Target, the putative HNH nuclease YajD (possibly one domain of it): MRKLMYCRDHGLCVRCRSNGIIKIGDVVDHIIPLLVDWSRRLEPNNLQTLCHACHNQKTRNDKKAYKR

Starting antibody Fv, with heavy and light chains each numbered sequentially: VH: QVQLVESGPGLVQPSQSLSITCTVSGFSLTSYDVHWVRQSPGKGLEWLGVIYSMGGALYNAAFISRLSITKDNSKSQVFFKMNSLQPNDTAVYYCDRRHFFLGGENYWGQGTLVTVSA VL: DVLMTQSPLSLPVSLGDQASISCRSSQTSDDLFFKQNLEWYLQKPGQSPKLLIYKVSNRRYGVPDRFSGSGSGTDFTLKISRVEAEDLGVYYCFQEYYSDYTFGGGTKLEIK

All structures and effects on binding described here were computed, not measured in an experiment.

## Design 1: Two light-chain loops

Light F33Y, Y98D and D100S were together predicted to destabilize the complex. In the starting design, the first reference, light Phe33 had rested against the target's Arg15, Gln48 and Lys58. Light Tyr98 had met Arg8, Ile31 and Asn45, and Asp100 had hydrogen-bonded to Asn45. The variant could not be placed reliably, so its own contacts were unknown.

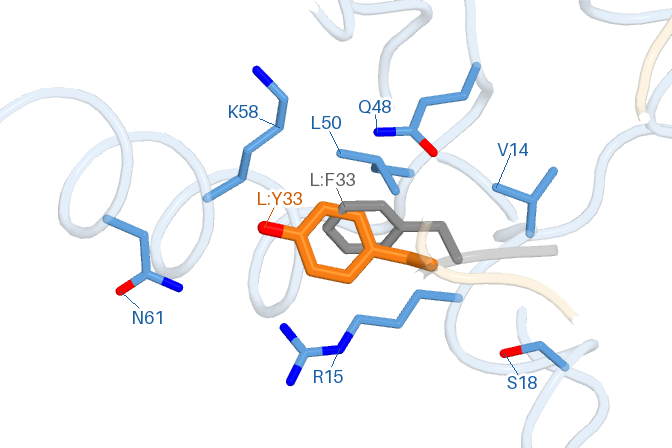
Light F33Y near target Arg15, Gln48 and Lys58, with the old side chain gray, the new one orange and target residues blue. Throughout, dashed lines are the polar contacts of just the one model drawn; only those that persist from model to model count as bonds in the text.

## Design 2: Along CDR-H2

The calculation strongly disfavored heavy M54S, G56I and A57Y, and gave no dependable pose. Heavy Met54 had lain against the target's Tyr6, Cys7 and His10, while Gly56 and Ala57 only grazed Leu4. Losing methionine's reach, crowding the loop or both may have been responsible.

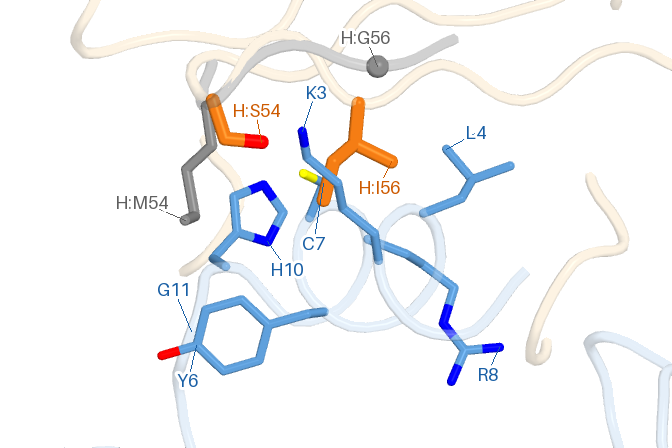
Heavy M54S and G56I laid onto the reference pose, near target Leu4, Tyr6, Cys7 and His10.

## Design 3: Heavy position 54

Heavy M54N alone was inferior by the score, and its placement was uncertain. Asparagine, like serine, is shorter and more polar than methionine, which suggested that the patch formed by target Tyr6, Cys7 and His10 preferred a long, nonpolar partner.

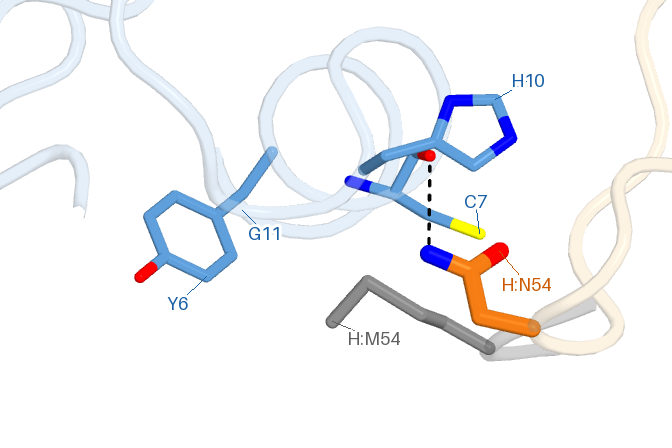
Heavy M54N near target Tyr6, Cys7 and His10.

## Design 4: Light position 98

Light Y98L left the score about where it was, and the reference stayed. Leucine kept tyrosine's packing against target Arg8 and Asn45 but no longer reached Ile31. In this background, a hydrophobic side chain apparently sufficed without an aromatic ring.

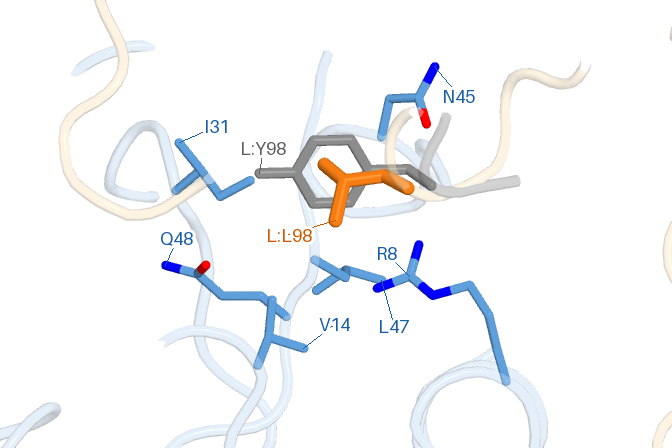
Light Y98L near target Arg8, Ile31 and Asn45.

## Design 5: CDR-H2 and CDR-L1

Heavy Y52M and G56W, combined with light L32Y, were disfavored by the calculation. Heavy Tyr52 had covered target Leu4, Cys7 and Arg8, whereas heavy Gly56 only brushed Leu4 and light Leu32 only brushed Arg15. The swaps removed a well-placed ring and added bulk at the margins, but without a trustworthy pose the cause remained open.

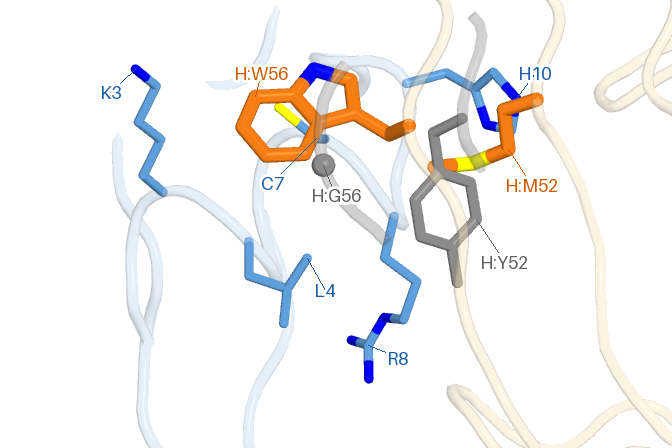
Heavy Y52M and G56W near target Leu4, Cys7 and Arg8.

## Design 6: CDR-H2 and CDR-H3

Heavy S53N, L58I and G103P were predicted to stabilize the complex, and this design became the reference. Heavy Leu58 had scarcely reached target Leu4, but isoleucine packed against both Leu4 and Arg8, while heavy Tyr52 let go of Leu4. Asn53 skimmed His10 as serine had, and Pro103 made no lasting contact. Closer hydrophobic packing or a stiffer CDR-H3 could have helped, though no swap was tested alone.

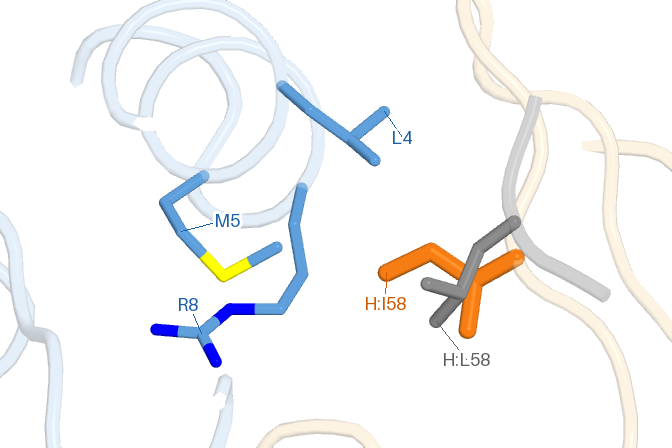
Heavy L58I near target Leu4, Met5 and Arg8.

## Design 7: Heavy position 104

Heavy G104E was superior by the score and was carried into the new reference. Neither glycine nor glutamate touched the target consistently, so the contacts did not explain the gain. A less flexible loop, or long-range attraction to a target rich in arginine and lysine, might have contributed.

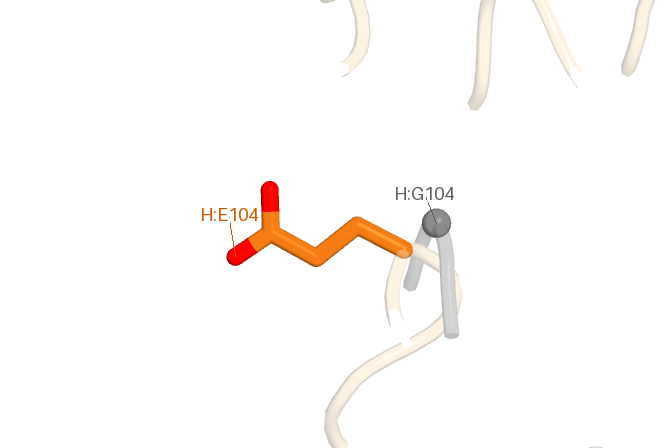
Heavy G104E, with no target residue close enough to be drawn.

## Design 8: CDR-H3 and light position 32

With heavy F101M and L102N plus light L32P, the calculation saw no real difference, and the swaps were not kept. Heavy Phe101 had rested on target Gly20 and Ile22, and methionine lay against Arg17 instead. Heavy position 102 stayed clear of the target. Light Pro32 gave up leucine's faint touch on Arg15, while neighboring Phe33 picked up Ser18. These gains and losses may have cancelled out.

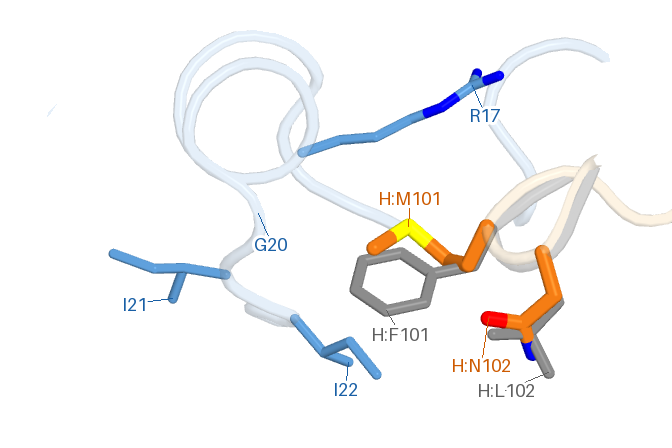
Heavy F101M and L102N near target Arg17, Gly20 and Ile22.

## Design 9: Heavy position 101 and CDR-L1

The calculation favored heavy F101M with light D30L and L32P, making this the reference. Heavy Met101 now kept phenylalanine's contacts with target Gly20 and Ile22 and added Leu12 and Arg17. Light Leu30 grazed Ile31, Arg40, Asn45 and Asn46, where aspartate had made no steady contact, and Pro32 again withdrew from Arg15.

Between those swaps, light Asp31 gained a salt bridge to target Arg15 and a hydrogen bond to Gln48, and nearby Phe34 reached Ser18. Design 8 had shared F101M and L32P, so the difference lay in adding D30L, retaining heavy Leu102 or both. Removing the adjacent negative charge may have helped Asp31 settle against Arg15.

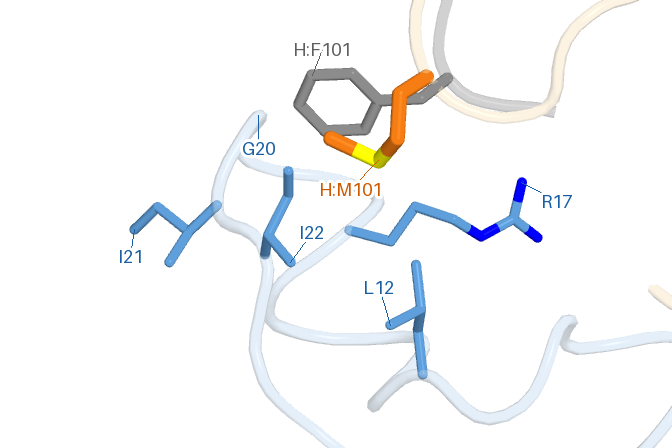
Heavy F101M near target Leu12, Arg17, Gly20 and Ile22.

## Design 10: Light position 31

Light D31E was predicted to destabilize the complex. Glutamate preserved the salt bridge to target Arg15 and the hydrogen bond to Gln48, and also touched Ile31. However, light Phe34 lost its packing on Ser18, and Lys35 lost its backbone hydrogen bond to that residue. The extra methylene probably shifted the loop, so length seemed to matter as well as charge.

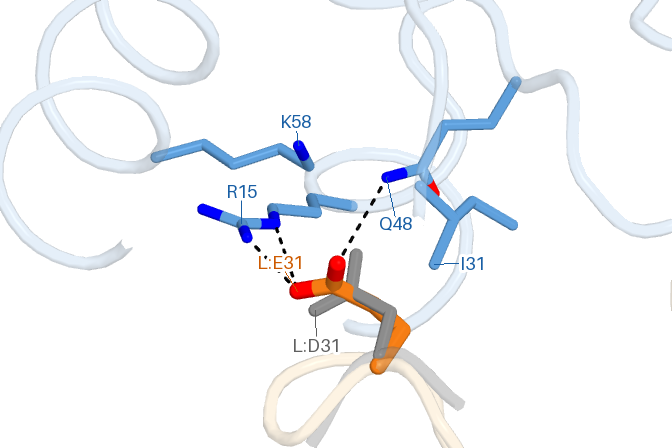
Light D31E near target Arg15, Ile31 and Gln48.

## Design 11: Swaps in three loops

Heavy Y52V with light F34L and S99R was markedly inferior by the score. Heavy Val52 kept target His10 but lost tyrosine's contacts with Cys7 and Arg8, and heavy Asp33, Met54 and Ile58 also lost packing. Light Leu34 held Val14 but traded Ser18 for Arg15.

Light Ser99 had hydrogen-bonded to target Arg8. Arginine still bonded to Asn45, but it put a positive charge beside Arg8, a likely source of repulsion. New contacts from light Phe33 to Asn19 and Gln57, and from Tyr98 to Arg8, evidently did not compensate.

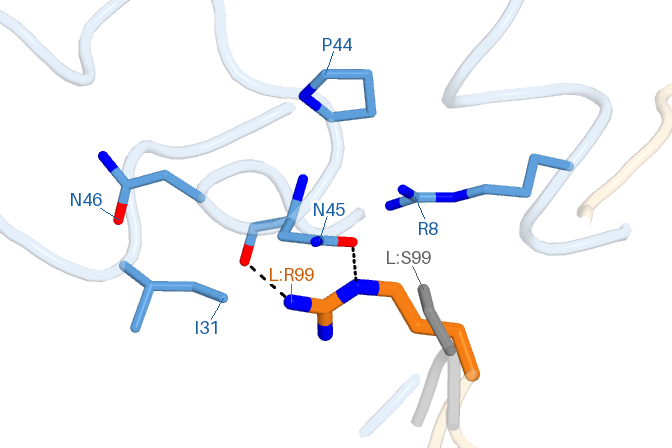
Light S99R near target Arg8 and Asn45, with the old binder laid onto the new pose.

## Design 12: Hydroxyl groups

Heavy Y52F with light F33Y and S99L was predicted to destabilize the complex severely, and no reliable pose emerged. Heavy Tyr52, which had covered target Cys7, Arg8 and His10, lost its hydroxyl, while light Phe33 gained one beside Arg15. Leucine at light 99 could not supply serine's side-chain hydrogen bond to Arg8. Any of these could have contributed.

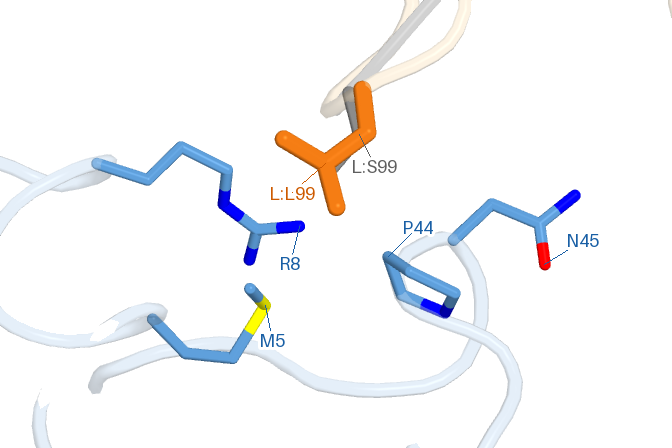
Light S99L near target Arg8, Pro44 and Asn45.

## Design 13: CDR-H2 and both third loops

Heavy G55V and F100L with light Y98F were heavily disfavored. Heavy Val55 merely brushed target Cys7, as glycine had. Heavy Leu100 touched His10 and Arg17 but lacked phenylalanine's packing on Leu12 and its backbone hydrogen bond to Arg17, and Met101 lost Leu12 too. Light Phe98 kept tyrosine's packing but not the hydrogen bond it had by then formed with Gln48. Uncovering Leu12 and losing those bonds plausibly added up.

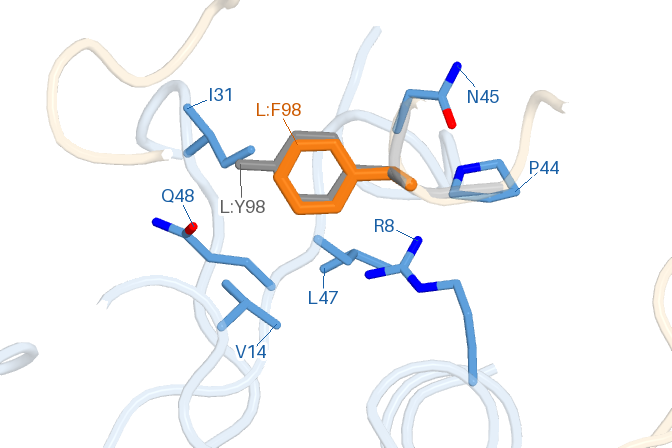
Light Y98F near target Arg8, Ile31, Asn45 and Gln48.

## Design 14: CDR-H3 and the light chain

The score ranked heavy M101P with light F34W and Y101K far below the reference. Heavy Met101 had spanned target Leu12, Arg17, Gly20 and Ile22, whereas compact proline hardly reached Ile22. Light Trp34 kept Val14 but lost Ser18, and Lys101 lost tyrosine's slight contact with Arg8. Heavy Phe100 gained packing on Arg17, but light Glu96 lost its salt bridge there and heavy Met54 left Tyr6. The cost was probably spread across several sites.

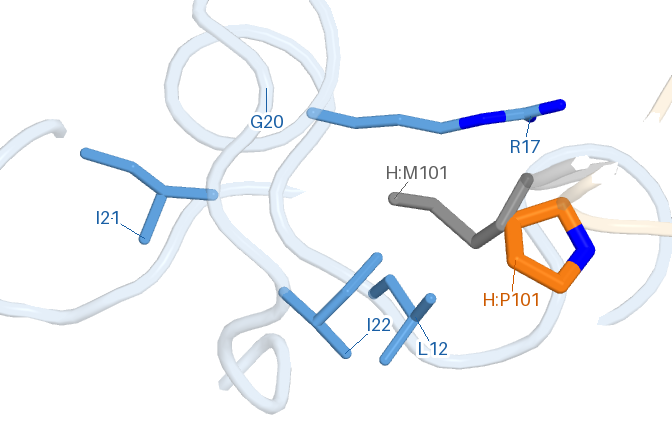
Heavy M101P near target Leu12, Arg17, Gly20 and Ile22.

## Design 15: Light position 97

Light Y97T was disfavored by the calculation. Tyrosine had packed against target Asn45, which the smaller threonine only skimmed. Light Leu30 moved onto Ile31 and Asn46, but the salt bridge from light Glu96 to Arg17 disappeared. The ring may therefore have both covered Asn45 and helped position its acidic neighbor.

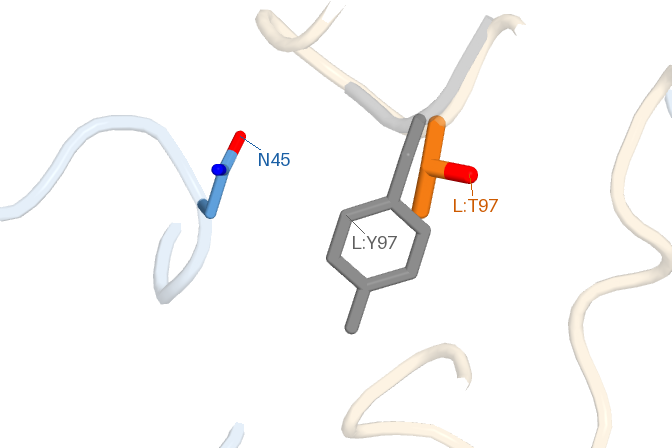
Light Y97T near target Asn45.

## Design 16: Moving an aspartate

Heavy G56W and F100D with light D100N were predicted to destabilize the complex greatly, leaving the pose unresolved. Heavy Phe100 had packed on target His10 and Leu12, a surface that a short, charged side chain would probably cover poorly. Tryptophan added bulk near Leu4, and light position 100, which had hydrogen-bonded to Asn45, lost its charge.

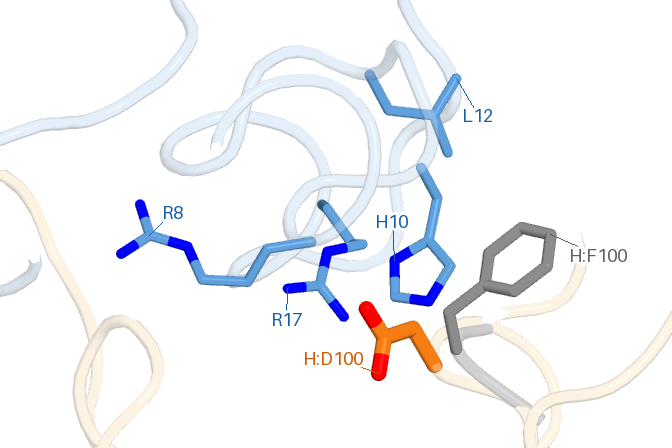
Heavy F100D laid onto the reference pose, near target His10, Leu12 and Arg17.

## What the predictions favor

Design 9 was the best overall, far superior to the start by the score, with a moderately confident modelled interface. It carried heavy S53N, L58I, F101M, G103P and G104E, and light D30L and L32P.

Final sequence: VH: QVQLVESGPGLVQPSQSLSITCTVSGFSLTSYDVHWVRQSPGKGLEWLGVIYNMGGAIYNAAFISRLSITKDNSKSQVFFKMNSLQPNDTAVYYCDRRHFMLPEENYWGQGTLVTVSA VL: DVLMTQSPLSLPVSLGDQASISCRSSQTSLDPFFKQNLEWYLQKPGQSPKLLIYKVSNRRYGVPDRFSGSGSGTDFTLKISRVEAEDLGVYYCFQEYYSDYTFGGGTKLEIK

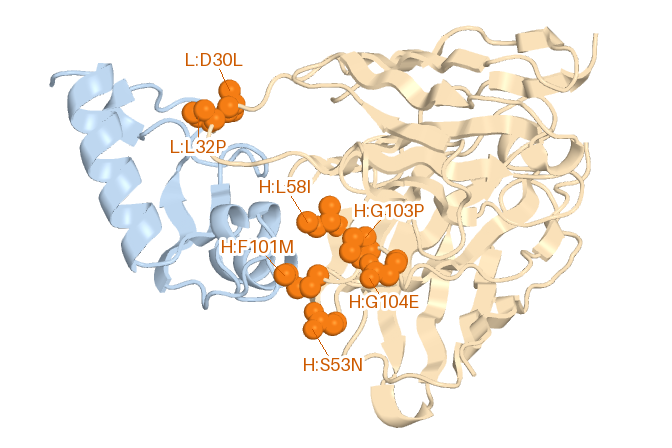
The final complex, with the target pale blue, the binder pale orange and side chains that differ from the start as orange spheres.

On the heavy chain, the predictions favored broad, largely nonpolar coverage. Tyr52, Met54 and Ile58 covered the target from Leu4 to His10, with Asp33 hydrogen-bonding to His10. Aromatic Phe100 and flexible Met101 shared Leu12 and Arg17, and the methionine extended to Gly20 and Ile22.

On the light chain, they favored well-placed acids and hydrogen bonds: short Asp31 for target Arg15 and Gln48, Glu96 for Arg17, small Ser99 for Arg8, Asp100 for Asn45, and Lys35 for Ser18 and Asn19. Phe33 and Phe34 covered Arg15, Val14 and Ser18, while Tyr97 and Tyr98 flanked Asn45, although leucine was tolerated at 98 in the starting design.

The clearest things to avoid, each tested alone, were a short polar residue at heavy 54, a longer acid at light 31 and a small side chain at light 97. Combined swaps also argued, less certainly, against bulk at heavy 56, smaller side chains at heavy 52, 100 or 101, and a positive charge facing the target's Arg8.